The starting design was an 85-residue minibinder set against an HMA domain-containing protein from Actinomycetota.

Target sequence: MTTSTFTVSGMTCGHCVSSVREEVSEIPGVTTVEVDLPTGLLTVTAATPVDSEAVSRAVKEAGYAVTASS

Starting binder sequence: SPENAAEEERDGVRFVVILNPVLERVGIRWRPEGERARYLFVPAPAGASDEEILDAVERAVEENEDLSRYISPEEVRRMLERALQ

A model of the two together, with the target as the first chain:
């Protein structure tokens, strides 16, 4: 299991978090998605390292933006 | 609404309407059963009145052929009124 961390801008409520979580969870191999609303921190756990471009696309589909990855 | 949002489910489709003052927009999310979620975003500039925002959202729903299949513009307006409360 591998954990990747991203910062997401524009989330303001639990429904925003739910949208991001649902879209990122659709990425093949993702097992866990955690979102911390106050910080915008998105933590993705997957069987193999997740493609950061796939995460950015999922976040954009939900209506937000990745501003940093680490 | 405490979260500036409203949610409904009908006929296997879940709808969420979110007023996002940070991004200055309204987001409408709908998810038909067994399908991925879909989104419509409508500008809601700082300083716009509630009525201006409600009218803009209603027009955007009327123009979205996919969303209009599932929910009327009037119903989305009603959801947004709850989110503004």
């Amino acid at each position: 299991m591998t954990t990747s961390t991203f910062t997401v801008s524009g989330m303001t409520c639990g429904h925003c978090v739910s949208s991001v979580r649902e879209e990122v969870s659709e990425i093949p191999g993702v097992t866990t998605v955690e979102v911390d609303l106050p910080t915008g921190l998105l933590t993705v756990t997957a069987a193999t390292p997740v493609d950061s471009e796939a995460v950015s696309r999922a976040v954009k589909e939900a209506g937000y933006a990745v501003t940093a990855s680490s | 609404s405490p979260e500036n949002a409203a949610e409904e489910e009908r006929d296997g489709v879940r709808f969420v309407v979110i007023l996002n003052p940070v991004l200055e927009r309204v987001g409408i999310r709908w998810r038909p059963e067994g399908e991925r979620a879909r989104y419509l975003f409508v500008p809601a500039p700082a300083g716009a009145s509630d009525e201006e925002i409600l009218d803009a959202v209603e027009r955007a729903v009327e123009e979205n052929e996919d969303l209009s299949r599932y929910i009327s513009p009037e119903e989305v307006r009603r959801m947004l009124e709850r989110a503004l409360q």

The binder laid its four strands against the target's helices and neighbouring loops. Binder A5, E7, V16 and I18 gathered around target H15, while N20, V22 and L23 met the target loop carrying G10 and T12. Binder R14, R29 and R31 formed salt bridges with target E22. Binder R25, Y39 and F41 covered the target stretch from E61 to G63. All structures and outcomes described here were computed, and none was measured.

The first step, R14Y, replaced a binder arginine on the second strand that paired with target E22. The change was predicted to be neutral, and the starting design remained the current lead. The tyrosine only grazed target H15, and binder A5 lost its contact with that histidine. The salt bridge was probably dispensable because other arginines also served E22.

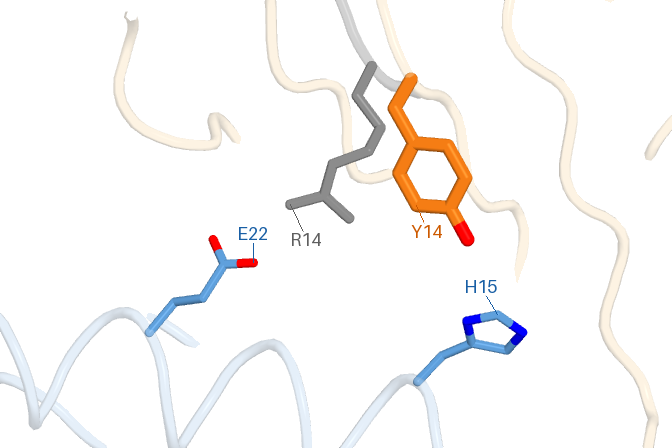
R14Y near target H15 and E22, with the old side chain gray, the new one orange and target residues blue. The close-ups each come from a single predicted structure, whose polar contacts are dashed; the description keeps to bonds found in a majority of the models.

On the same strand, I18T put a smaller, polar side chain where isoleucine had rested against target H15 and C16. Predicted affinity stayed about level, so the change was not kept. Threonine made only faint contact with target C13 and H15, suggesting that the full bulk of isoleucine was unnecessary.

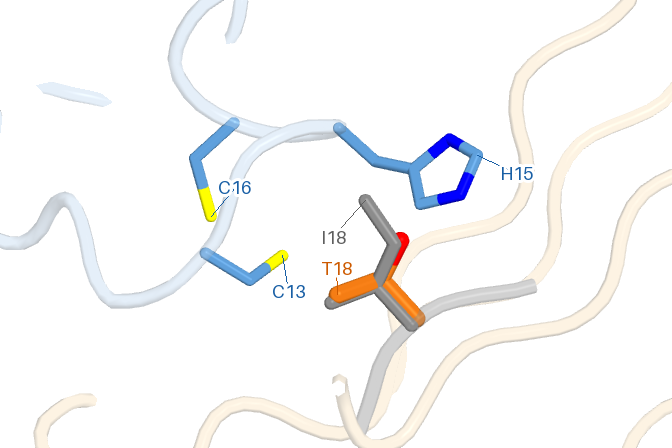
I18T shown with target C13, H15 and C16.

R14A cut the arginine facing target E22 back to a methyl group. Computed binding hardly moved, and the lead stood. Alanine had no lasting contact with the target. Binder R29 gave up its E22 salt bridge and its packing against S19 but gained a hydrogen bond to the target H15 backbone, while binder I18 left target C16. The new bond may have offset some of the losses.

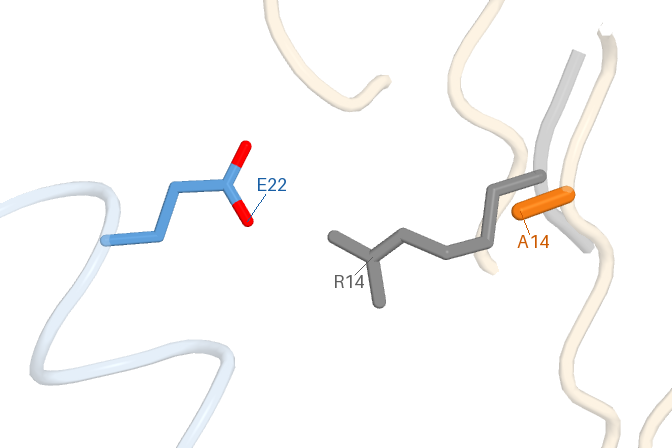
R14A shown with target E22.

F41K introduced lysine on the fourth strand, where phenylalanine lay against target G63. Predicted affinity decreased sharply, and the change was dropped. The complex could no longer be modelled with confidence. Glycine leaves its backbone open to a flat ring, and a flexible, charged chain was probably a poor substitute.

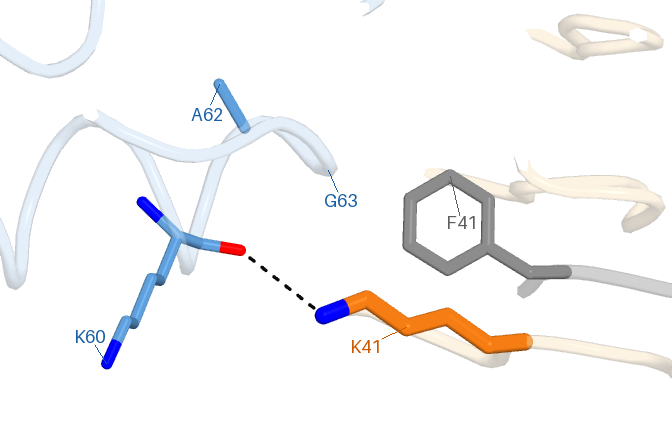
F41K beside target K60, A62 and G63.

R31F exchanged a third-strand arginine, salt-bridged to target E22, for phenylalanine. This was predicted to be strongly deleterious, so R31 stayed. No reliable binding arrangement emerged. A nonpolar ring cannot complement a carboxylate, and this charge pair seemed to matter much more than the one made by R14.

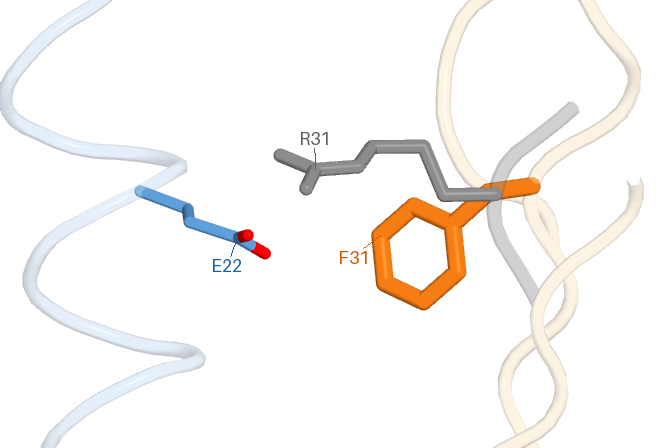
R31F beside target E22.

I18V shortened the isoleucine touching target H15 and C16 by one carbon. Computed binding went up, and this variant became the current lead. Valine sat against target C13 and H15, and binder E3 also came into contact with C13. Since the similarly sized threonine had brought no gain, the site appeared to favor a side chain both compact and nonpolar.

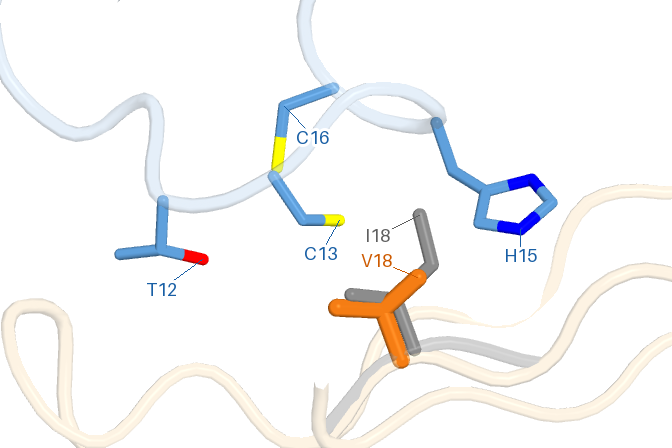
I18V among target T12, C13, H15 and C16.

N20H altered the second-strand asparagine that hydrogen-bonded to the backbone of target G10. Predicted affinity decreased relative to the I18V lead, and asparagine was retained. Histidine leaned on target Y64 and hydrogen-bonded to it, while binder V22 lost touch with target T12. The new partner apparently did not make up for the hold on the G10 loop.

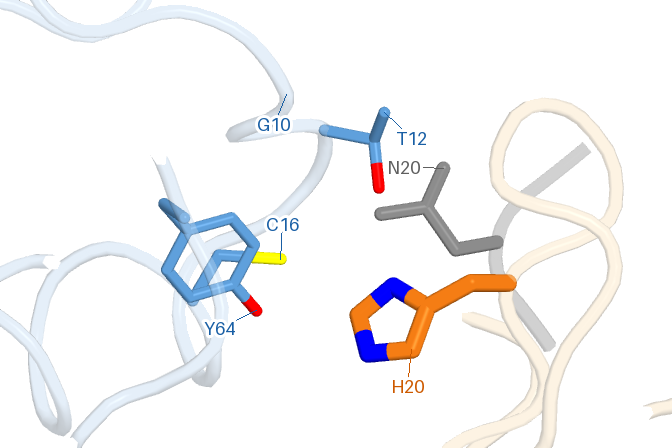
N20H with target G10, T12, C16 and Y64.

In the current lead, binder loop residue R36 formed a salt bridge with target E23 and lay against E26. The next step was R36M. Computed binding went down steeply, and the change was discarded. The binder's placement became uncertain. Methionine is long but uncharged, so the likely cause was the loss of a positive charge beside these glutamates.

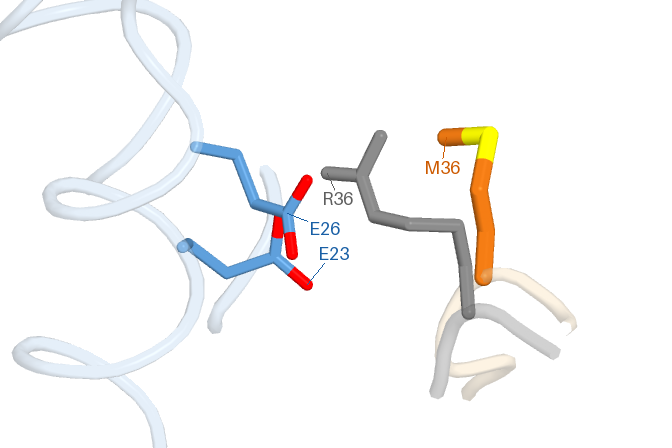
R36M with target E23 and E26.

R14Q returned to position 14, where arginine no longer made a persistent target contact in the current lead. The change was predicted to be beneficial and was carried forward with I18V. Glutamine made no persistent contact either, so the contacts did not explain the gain. Tyrosine and alanine had been tried before I18V was present, which limited any comparison with them.

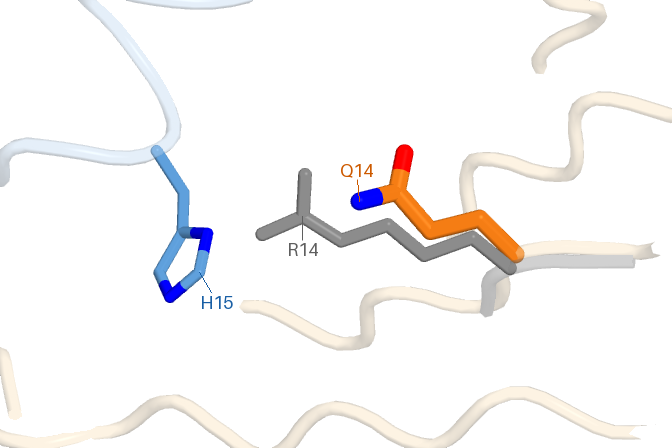
R14Q near target H15.

A37V enlarged a binder loop alanine that just brushed target E22 and E23. Predicted affinity decreased greatly, and alanine was kept. Valine made fuller contact with E22, but neighbouring binder R36 no longer lay against target E26. The branched side chain may have crowded the loop and disturbed that arginine.

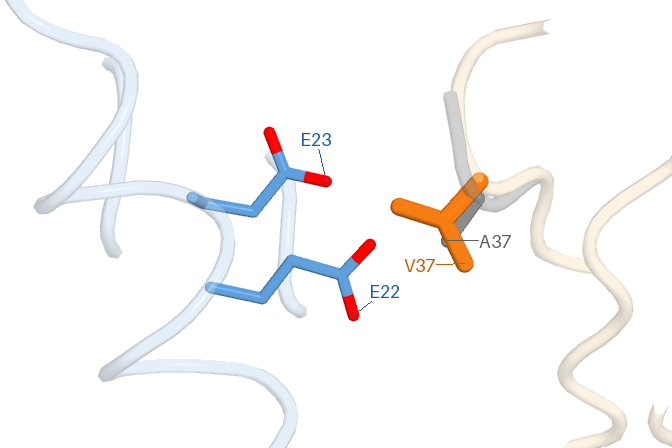
A37V next to target E22 and E23.

F41M replaced the ring over target G63 with a flexible, nonpolar chain. The change was predicted to be highly deleterious and was set aside. Methionine only skimmed target E61, A62 and G63. Farther away, binder V18 lost contact with target H15, as did binder V22 with target T12. Hydrophobicity alone seemed insufficient here, and the ring's shape may have helped to seat the whole sheet.

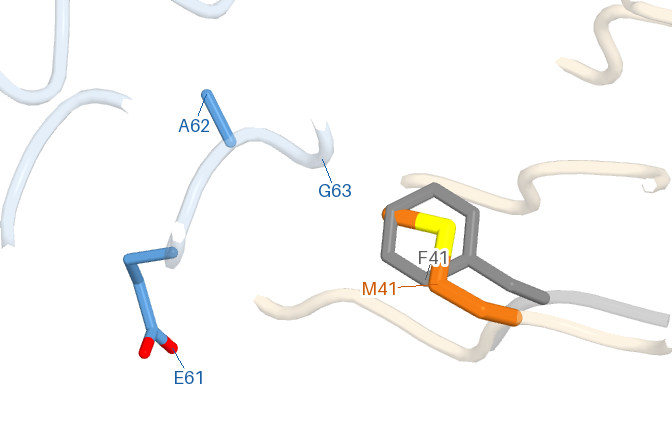
F41M alongside target E61, A62 and G63.

P2W placed tryptophan in the binder's N-terminal loop, where proline had no stable contact with the target. Computed binding went down by a wide margin, leaving the lead unchanged. Tryptophan found no stable partner, and the contact between binder V18 and target H15 disappeared. An indirect shift was plausible, although the contacts gave no clear reason for so large an effect.

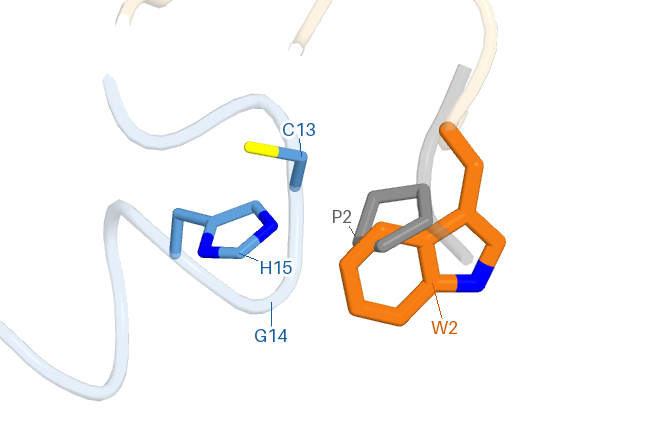
P2W with target C13, G14 and H15.

G27H added a side chain on the third strand, at a glycine that had not consistently touched the target. Predicted affinity increased, and the change joined I18V and R14Q in the current lead. Histidine settled against target G63 and Y64 and hydrogen-bonded to Y64. Binder F41 gained contact with target A62, while binder R25 stopped packing against G63 but kept its hydrogen bond there. The ring probably filled unused space while offering a polar partner to the tyrosine.

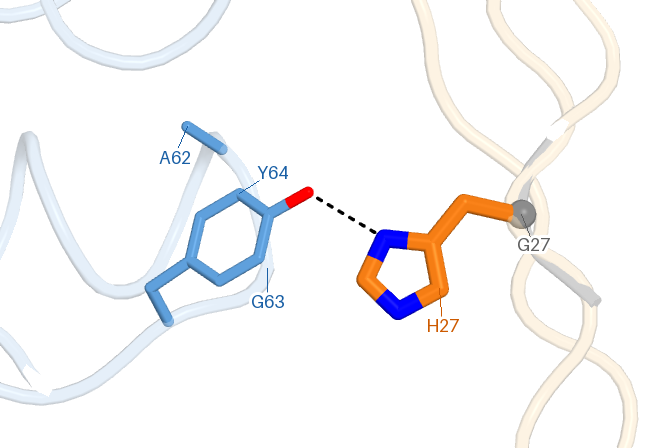
G27H near target A62, G63 and Y64.

R25H then changed that third-strand arginine, which was bonded to the backbone of target G63. The result was a large decrease in predicted affinity, so R25 remained. No trustworthy model of the complex was obtained. Histidine was perhaps too short to reach the backbone as arginine had.

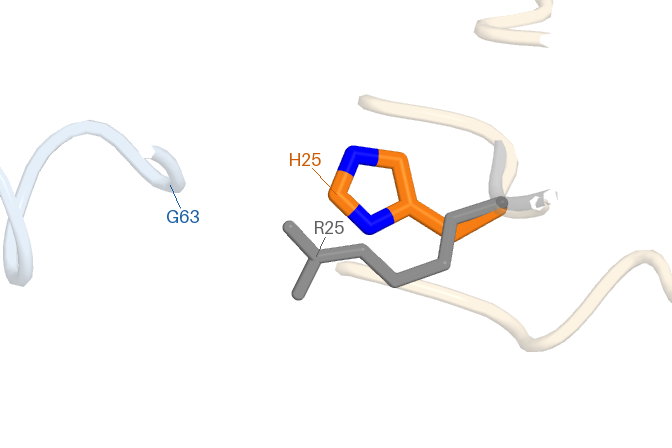
R25H with target G63.

L80A trimmed a leucine in the binder's third helix, away from the target. It was predicted to be neutral and was not adopted. Alanine likewise made no contact, consistent with a position that had little role in the interface.

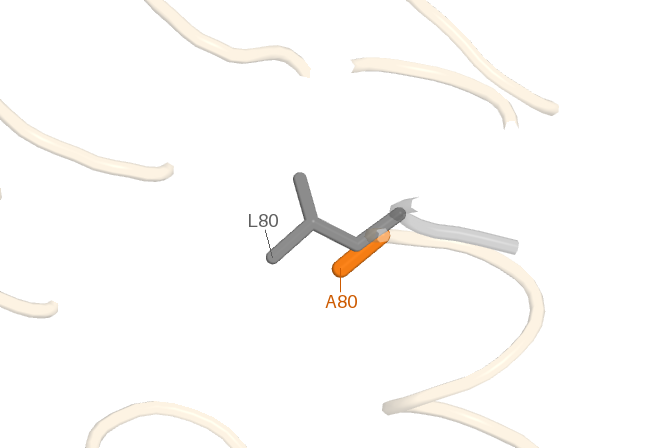
L80A, with no target residue close enough to be drawn.

F41H put a smaller, polar ring in place of the phenylalanine, which by now covered target A62 and G63. Computed binding was essentially unchanged, and phenylalanine stayed. Histidine still lay against G63 and added a hydrogen bond to the target E61 backbone, but the bonds from binder R25 to target G63 and from binder H27 to target Y64 were lost. Set beside lysine and methionine, this result suggested that a flat ring was the important feature, although only histidine was tried with H27 present.

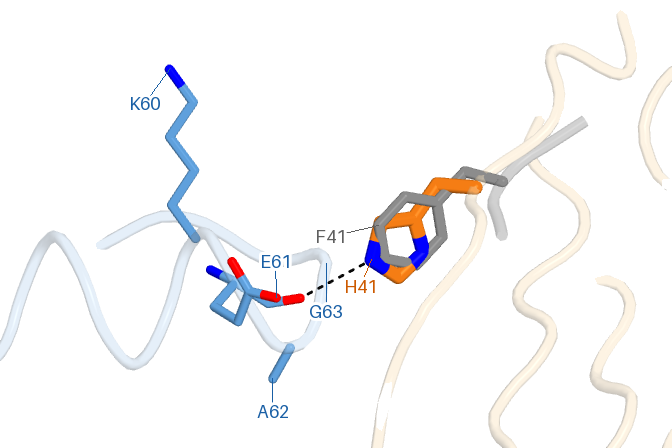
F41H among target K60, E61, A62 and G63.

The best design overall carried R14Q, I18V and G27H. Its computed binding was far better than that of the start, and its interface was predicted with confidence.

Final binder sequence: SPENAAEEERDGVQFVVVLNPVLERVHIRWRPEGERARYLFVPAPAGASDEEILDAVERAVEENEDLSRYISPEEVRRMLERALQ

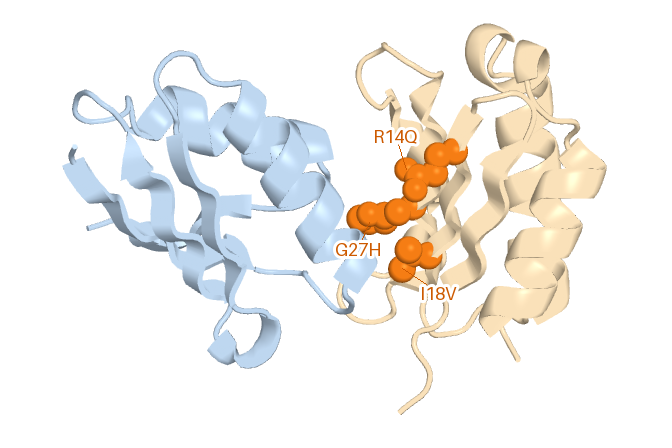
The whole final complex, with the target pale blue, the binder pale orange and the side chains changed by R14Q, I18V and G27H as orange spheres.

Taken together, the predictions favored a binder that matched three regions of this target. Around target C13 and H15, they favored compact, nonpolar packing from valine at binder position 18, accompanied by E3, E7 and V16. Nearby, asparagine at binder position 20 held the target G10 backbone and was preferred to histidine. Along the acidic helix bearing target E22, E23 and E26, they favored arginines at binder positions 31 and 36, with R29 and Y39 supplying further contacts that were never tested by substitution. At target A62, G63 and Y64, they favored a flat ring at binder position 41, histidine at 27 and the long hydrogen-bonding reach of arginine at 25.

The changes to avoid, by the same predictions, were nonpolar replacements for binder R31 or R36, flexible chains at 41, histidine at 25, and added bulk at loop positions 2 and 37. Binder position 14 needed no salt bridge and fared best as glutamine, so a contact seen in a model was not by itself evidence that predicted affinity depended on it.